# Reading a nanobody interface, mutant by mutant

The target is a phage tail tube assembly chaperone from *Oenococcus oeni*, possibly a single domain of it. The site is a largely helical surface with adjoining loops.

Target sequence: MKILVKEFQEKPFEVPSSNRNVKKSLKIQISMNEADDIKDKSPLEIFKIRESNLDEMKIFIVETLRLNPKQIEKYDDLDVYSQIPSIAGHISGRLLGVPEDVFQKSVEEADKAKK

Starting nanobody: QVQLVESGGGVVQPGRSLRLSCAASGFTVIDYFMGWYRQAPGKQRELVAYIDPGSGSTNYADSVKGRFTISRDNSKNTMYLQMNSLKPEDTAVYYCAAWYISSPGIELIHWGQGTQVTVSS

In silico complex, binder last:
């Protein structure tokens, strides 16, 4: 399938809907959900969960998009609190069957609720 | 906090029907895309059906079209999956899911704990 991640290139990435990529997408969504649910955890536990989730998101994005060295340099300059989780959520959602227009509508509704 | 709780699974004979329920809390079911996934032993979790939050439009996997119906009851904040003409191939753990927004701009898929459906003679 084609997934546009403009942070890395102007043209959409060609991302196979393979069993491997779908499994990676499930794993990263579990990791991202765990990192989001930090209630009743100590500060040290939160730091470890966050660090692990950041490492896992990097591996997921780099491997699934097959980023080249120049694109990995761009990755290293991205915001770890907003841009990276948004990219990981976009790719994994699409591979888990969420259509692109569904993703865009969800982002729009979240922006309205946040105002 | 977002919470999804499935119910209605069980053991049934081929050709029979089951209705699954997904009770949601921490958000309103009409505000997010919601759907059903299933996972058979040794297989990948697959999207079976989903509802568009705005329009209420539905979408189905080809393997269940014409047999399964997804719906929601906004007054009970609950989503349903009516499964008719069940086949042994429908045997799986069924999960409800929501595409929801956590802290700022992060899109997540949240999963329920799952309910077992077994179709066997």
């Amino acid at each position: 399938m084609k997934i546009l991640v403009k942070e890395f290139q102007e043209k959409p990435f060609e991302v196979p809907s393979s069993n491997r990529n779908v499994k990676k997408s499930l794993k990263i969504q579990i990791s991202m959900n765990e990192a989001d649910d930090i209630k009743d955890k100590s500060p040290l536990e939160i730091f470890k969960i966050r660090e692990s989730n950041l490492d896992e998101m990097k591996i997921f994005i780099v491997e699934t998009l097959r980023l080249n060295p120049k694109q990995i340099e761009k990755y290293d300059d991205l915001d770890v609190y907003s841009q990276i989780p948004s990219i990981a959520g976009h790719i994994s959602g699409r591979l888990l069957g969420v259509p692109e227009d569904v993703f865009q509508k969800s982002v729009e509704e979240a922006d309205k609720a946040k105002k | 906090q977002v919470q999804l709780v499935e119910s209605g699974g069980g053991v049934v004979q081929p050709g029979r029907s089951l209705r699954l329920s997904c009770a949601a809390s921490g958000f309103t079911v009409i505000d997010y895309f919601m759907g059903w996934y299933r996972q058979a032993p040794g297989k990948q979790r697959e999207l079976v059906a989903y509802i568009d939050p705005g329009s209420g439009s539905t979408n189905y996997a080809d393997s269940v079209k014409g047999r399964f119906t997804i719906s929601r009851d906004n007054s009970k904040n609950t989503m349903y999956l009516q499964m008719n003409s069940l086949k042994p191939e429908d045997t799986a753990v069924y999960y409800c899911a929501a595409w929801y927004i956590s802290s700022p701009g992060i899109e997540l898929i949240h999963w329920g704990q799952g309910t077992q459906v077994t179709v066997s003679s």

All structures and outcomes here come from computation, not experiment. Numbering runs sequentially along each chain rather than by an antibody scheme. Mutations are always in the binder, and each mutant is built on and compared with the incumbent, the best design so far.

## 1. Phe33Tyr/Pro104Ser

In CDR1, Phe33 rests against target Val102 and Lys105, while CDR3's Pro104 grazes target Lys114. What do two hydroxyl-bearing replacements do?

Prediction: The mutant ranks worse, so the start remains the incumbent. No reliable pose emerges to explain why.

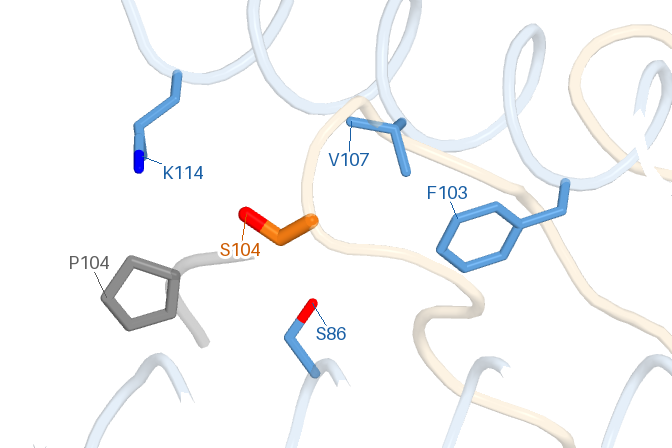
Pro104Ser laid onto the earlier pose near target Ser86 and Lys114, with the old side chain gray, the new orange and target residues blue. Here and below, any dashes link polar atoms that lie close in one sampled model; the text counts only contacts that most of the models share.

## 2. Tyr50Trp/Ile109Ser

CDR2's Tyr50 contacts target Pro99. CDR3's Ile109 touches target Gln29, Leu96 and Val98, and its backbone hydrogen-bonds to Gln29 and Asn33. What if one grows and the other shrinks?

Prediction: A weaker binder is expected, and its placement is uncertain. Serine may leave nonpolar surface uncovered, or tryptophan may fit poorly.

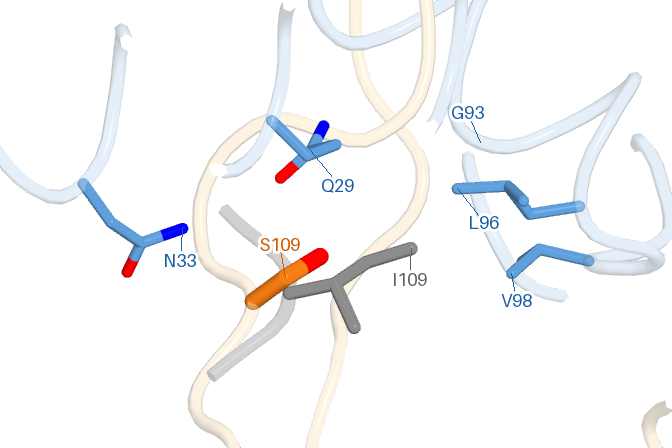
Ile109Ser laid onto the earlier pose, near target Gln29, Leu96 and Val98.

## 3. Ser102Gly/Glu107Phe

In CDR3, Ser102 hydrogen-bonds to target Asp36. Glu107 lies against target Phe103, Ser106 and Val107, bonding to the last one's backbone. Can these polar groups be spared?

Prediction: This mutant ranks better and becomes the incumbent. Gly102 hardly reaches target Asp36, but Phe107 covers target Gly89, Gly93, Val98, Phe103 and Ser106, with a backbone hydrogen bond to Gln29. The surface left open by the target's glycines probably favors a nonpolar partner.

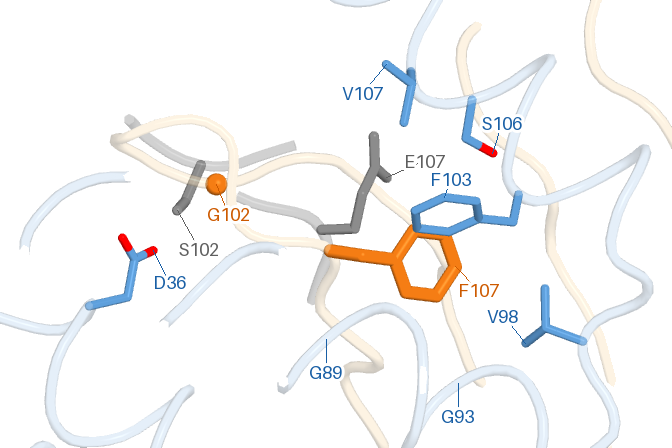
Ser102Gly/Glu107Phe with target Asp36, Gly89, Gly93 and Phe103.

## 4. Gly102Lys/Pro104Arg

Gly102 only brushes target Asp36, as Pro104 does target Tyr81 and Ser82. How do long, positive side chains fare?

Prediction: Tighter binding is predicted, and both mutations are kept. Lys102 forms a salt bridge with target Asp36, Arg104 meets target Ser82, and the binder's Gly105 backbone bonds to target Ser86. Charge pairing plausibly helps, though neither mutation is tested alone.

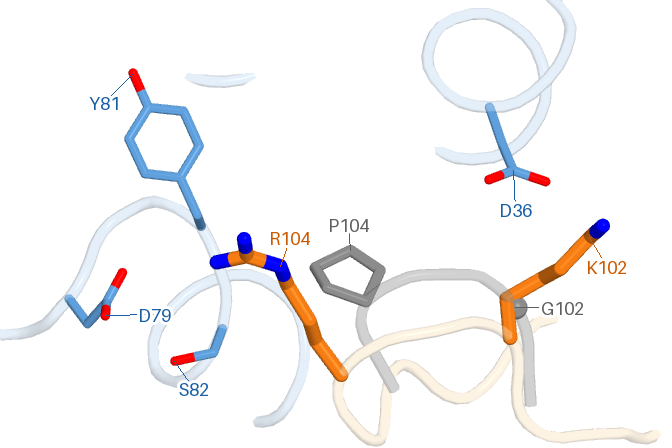
Gly102Lys/Pro104Arg with target Asp36, Tyr81 and Ser82.

## 5. Arg104Gln/Phe107Asp

Arg104 touches target Ser82, and Phe107 covers target Gly89, Val98, Phe103 and Ser106. What follows from an amide and an acid here?

Prediction: The predicted loss is large, with no dependable pose. Burying aspartate's charge against a mostly nonpolar patch is a likely cost.

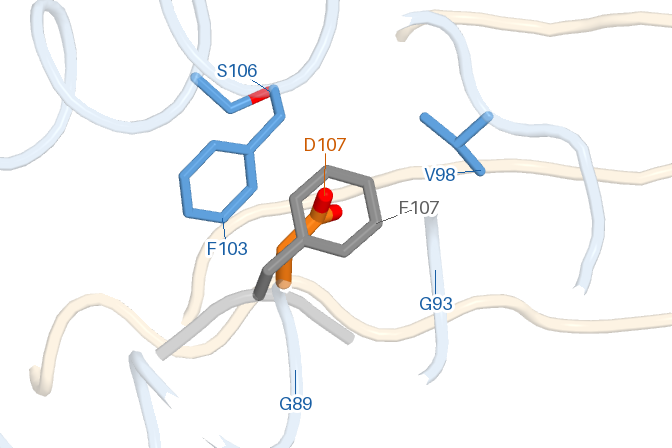
Phe107Asp with target Gly89, Val98 and Phe103.

## 6. Tyr50Arg/Leu108Tyr

Tyr50 sits against target Pro99 and Val102, and CDR3's Leu108 against target Met32 and Asp36. Do arginine and tyrosine suit these spots?

Prediction: The pair ranks far worse. Arg50 gains a salt bridge to target Asp101 but leaves Pro99, while Tyr108 trades target Met32 and Asp36 for Asn33. Lost packing may outweigh the new charge pair.

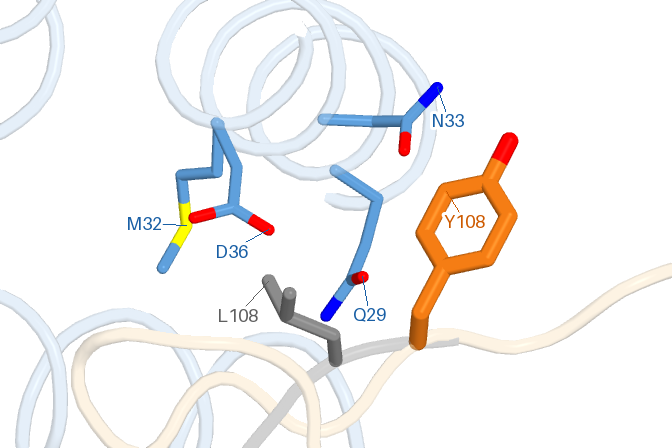
Leu108Tyr with target Met32, Asn33 and Asp36.

## 7. Trp99Tyr/Leu108Trp

CDR3's Trp99 spans target Val98, Pro99 and Val102, while Leu108 meets target Met32 and Asp36. Can bulk move from one position to the other?

Prediction: Affinity is expected to fall sharply. The complex cannot be modelled with confidence, so a gap at binder position 99 or crowding at 108 remains conjecture.

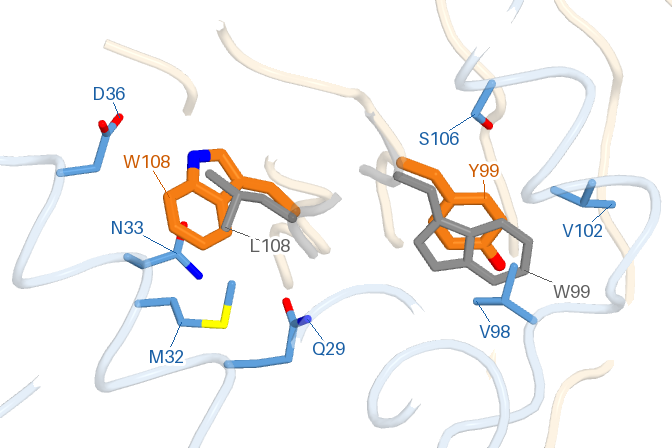
Trp99Tyr/Leu108Trp with target Met32, Asp36, Val98 and Val102.

## 8. Leu108Thr/His110Ile

Leu108 contacts target Met32 and Asp36, and CDR3's His110 hydrogen-bonds to target Asn33. How do beta-branched residues compare?

Prediction: They rank worse. Neither holds a steady contact, and the pose shifts, moving framework Tyr37's hydrogen bond from the backbone of target Leu96 to that of Gly97. The binder seems to lose its hold on the Met32 helix.

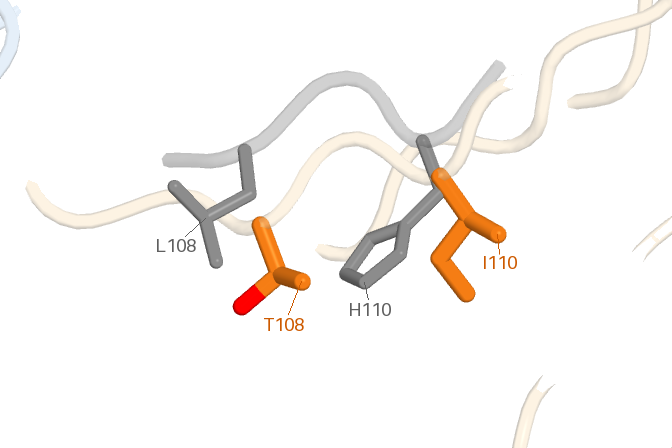
Leu108Thr/His110Ile, with the old binder laid onto the new pose and no target residue near enough to draw.

## 9. Phe33Tyr/Leu108Gln

Phe33 touches target Val102 and Lys105, and Leu108 still meets target Met32 and Asp36. What does added polarity at similar size bring?

Prediction: A predicted gain makes this the incumbent. Gln108 keeps target Met32 and hydrogen-bonds to Asn33 and Asp36, so its amide appears to suit this mixed surface. Tyr33 retains only target Val102, and binder Asp52 loses its salt bridge to target Lys105.

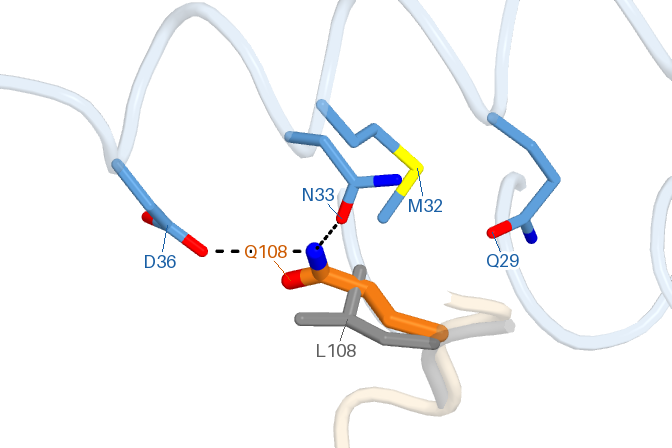
Leu108Gln with target Met32, Asn33 and Asp36.

## 10. Arg104Ser/Phe107Leu

Arg104 now lies along target Tyr81 and Ser82, and Phe107 over target Gly89, Gly93, Val98 and Phe103. What happens when both shrink?

Prediction: The mutant is expected to be a stronger binder and takes over as incumbent. Ser104 skims target Ser82 and Ser86. Leu107 contacts target Gly89 and Val98, with a backbone bond to Gln29. Leucine may fit more easily, but the contacts do not clearly explain the gain.

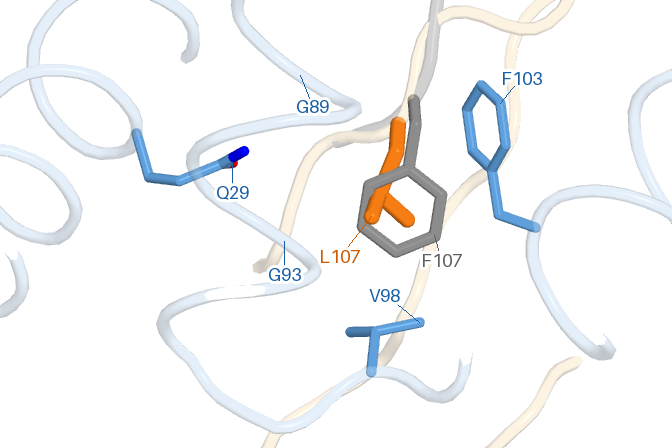
Phe107Leu with target Gln29, Gly89 and Val98.

## 11. Ile101Leu/Lys102Arg

CDR3's Ile101 touches target Ser106, and Lys102 pairs with target Asp36. Do conservative swaps matter?

Prediction: The ranking is essentially unchanged, and the incumbent stays. Leu101 adds contact with target Phe103, and Arg102 preserves the salt bridge, suggesting that either positive residue serves.

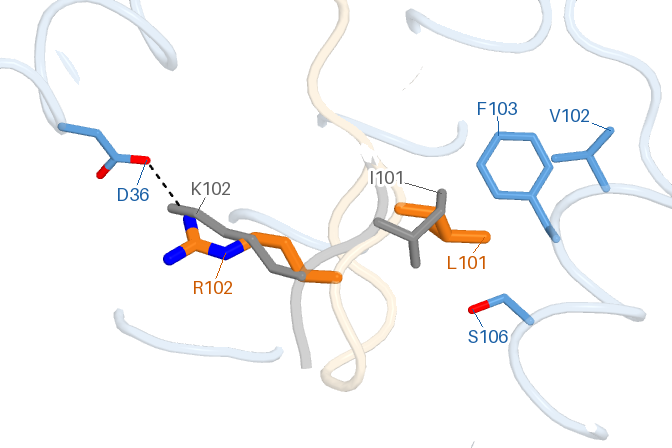
Ile101Leu/Lys102Arg with target Asp36, Phe103 and Ser106.

## 12. Tyr50His/Ile109Val

Tyr50 leans on target Pro99, and Ile109 on target Gln29 and Leu96. How do smaller relatives perform?

Prediction: Much weaker binding is predicted, without a trustworthy pose. Either position may need the full reach of its original side chain.

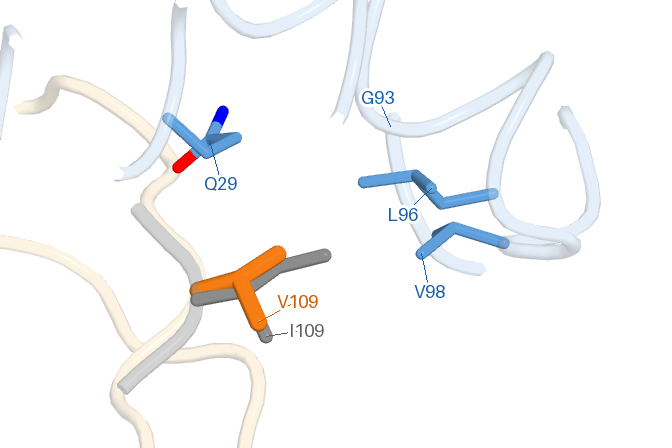
Ile109Val with target Gln29, Leu96 and Val98.

## 13. Gly105Asp/Ile106Val

In CDR3, Gly105's backbone bonds to target Ser86, and Ile106 contacts target Pro85 and Ser86. What comes of adding an acid and trimming its neighbor?

Prediction: The mutant ranks about level and is not kept. Those contacts persist, and Asp105 adds a hydrogen bond to target Ser106, perhaps offset by the cost of stripping water from the acid.

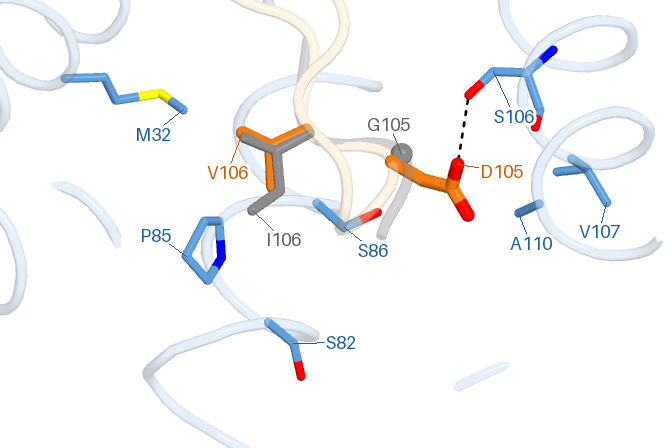
Gly105Asp/Ile106Val with target Pro85, Ser86 and Ser106.

## 14. Tyr50Arg/Ile101Ser

Tyr50 meets target Pro99, and Ile101 meets target Ser106. Can more polar residues take their places?

Prediction: This is expected to reduce affinity greatly. Ser101 still touches target Ser106, but Arg50 scarcely reaches target Pro99, and binder Trp99 loses target Pro99 and Val102. Packing around that target loop apparently loosens.

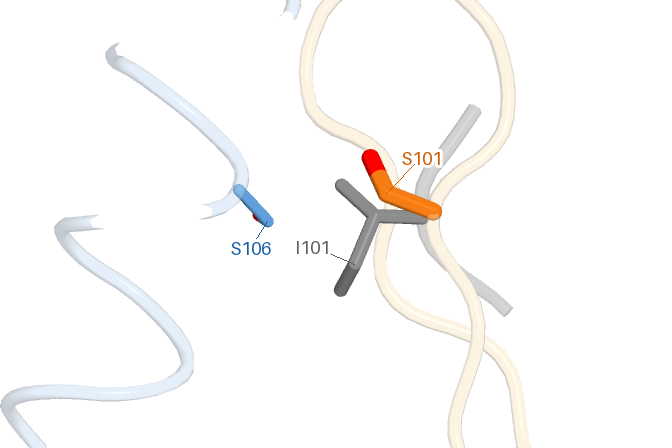
Ile101Ser with target Ser106.

## 15. Tyr50Lys/Leu107Glu

Tyr50 covers target Pro99, while Leu107 covers target Gly89 and Val98. How are charges received here?

Prediction: The mutant ranks far worse and has no well-defined pose. Both charges probably face nonpolar surface that cannot replace their hydration.

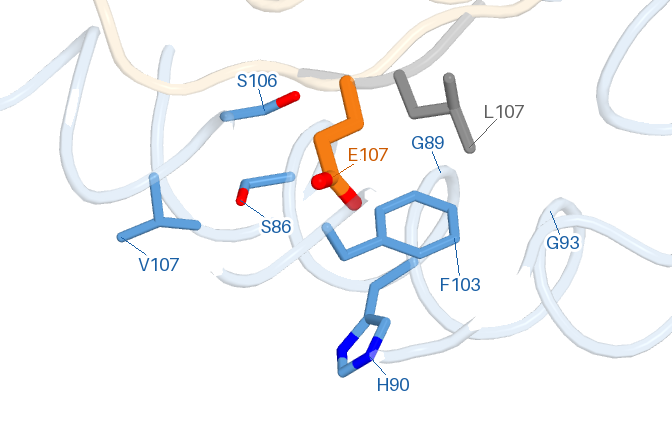
Leu107Glu with target Gly89, Gly93 and Phe103.

## 16. Tyr50Ile/His110Arg

Tyr50 contacts target Pro99, whereas His110 now only grazes target Asn33. What do an aliphatic residue and a longer hydrogen-bond donor offer?

Prediction: The result is a predicted loss. Arg110 hydrogen-bonds to target Asn33, but Ile50 finds no lasting contact, and binder Gly105 loses its bond to target Ser86. These losses seem to dominate.

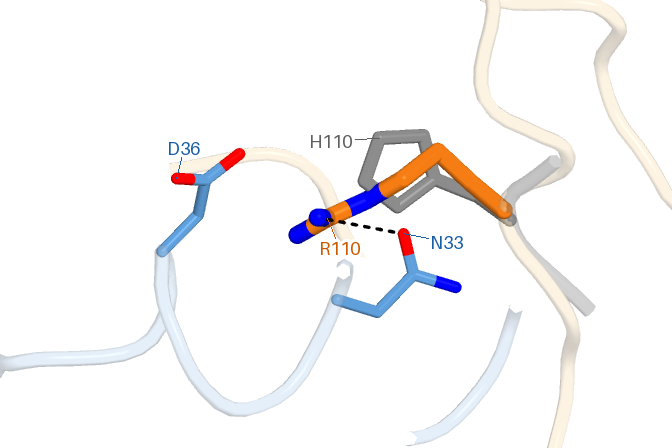
His110Arg with target Asn33 and Asp36.

## 17. Tyr33Ser/Ile106Pro

Tyr33 rests on target Val102, and Ile106 on target Pro85 and Ser86. What if the aromatic ring goes and CDR3 stiffens?

Prediction: A far weaker binder is expected. Ser33 hardly meets target Val102, Pro106 contacts target Met32 and Pro85, and binder Gly105's bond to target Ser86 disappears. Lost ring packing, a constrained backbone or both could be responsible.

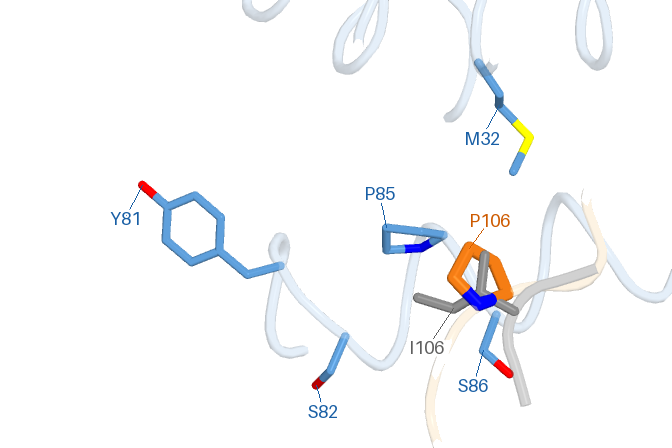
Ile106Pro with target Met32, Pro85 and Ser86.

## 18. Leu107Tyr/Gln108Leu

Leu107 touches target Gly89 and Val98. Gln108 touches target Met32 and bonds to Asn33 and Asp36. How does a ring followed by leucine compare?

Prediction: It ranks worse. Tyr107 adds target Phe103, and Leu108 lies against target Met32 and Asp36. Giving up glutamine's hydrogen bonds may cost more than the extra packing returns.

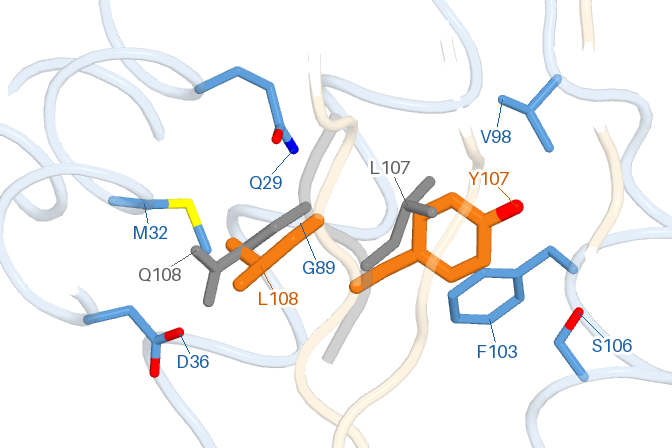
Leu107Tyr/Gln108Leu with target Met32, Asp36, Val98 and Phe103.

## 19. Leu107Phe/Gln108Tyr

Leu107 again starts on target Gly89 and Val98, and Gln108 on target Met32, Asn33 and Asp36. What do adjacent aromatics do?

Prediction: The mutant is predicted to bind more weakly. Phe107 extends to target Gly93 and Phe103, while Tyr108 keeps glutamine's neighbors without its hydrogen bonds. Broader contact apparently does not replace polar pairing.

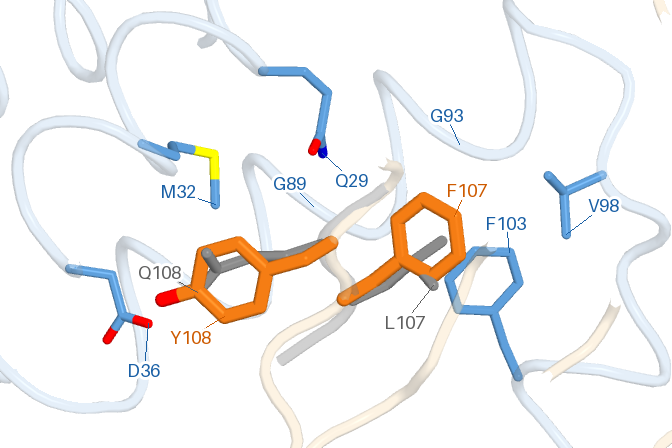
Leu107Phe/Gln108Tyr with target Met32, Asp36, Gly93 and Phe103.

## The overall best

Mutant 10 finishes as the incumbent, ranking far better than the start, with a confidently predicted interface. It carries Phe33Tyr/Ser102Lys/Pro104Ser/Glu107Leu/Leu108Gln. This includes the pair that ranks worse in mutant 1, so those mutations either depend on context or are carried by their partners.

Final sequence: QVQLVESGGGVVQPGRSLRLSCAASGFTVIDYYMGWYRQAPGKQRELVAYIDPGSGSTNYADSVKGRFTISRDNSKNTMYLQMNSLKPEDTAVYYCAAWYIKSSGILQIHWGQGTQVTVSS

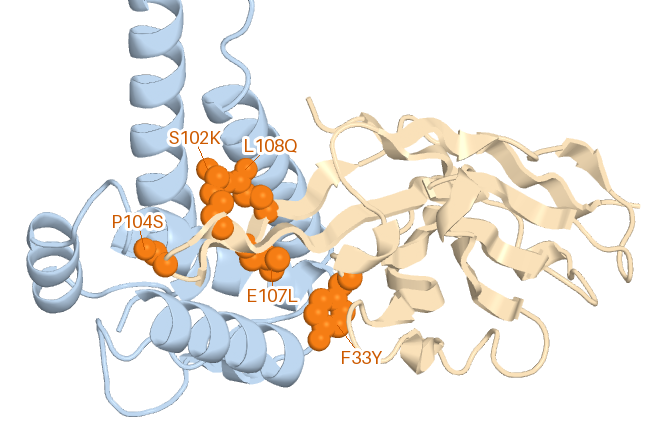
The final complex, target pale blue and binder pale orange, with side chains that differ from the start as orange spheres.

## What this target wants

Because the mutations come in pairs, single-position preferences are inferences. The predictions favor an interface led by CDR3: a nonpolar residue at 107, such as leucine, over target Gly89 and Val98; glutamine at 108 for target Met32, Asn33 and Asp36; and lysine or arginine at 102 for target Asp36. Backbone hydrogen bonds from binder positions 105, 107 and 109 reach target Ser86, Gln29 and Asn33.

They also favor keeping the binder's Tyr50, Trp99, Ile109 and an aromatic at 33 against the target stretch from Leu96 to Val102. Framework Tyr37 contacts target Leu96, while framework Arg45 and Trp111 meet target Leu26.

The predictions disfavor acids at binder position 107, aromatics at 108, smaller residues at 109 and possibly proline at 106. Every mutant that replaces Tyr50 ranks worse, even when it gains a salt bridge or hydrogen bond.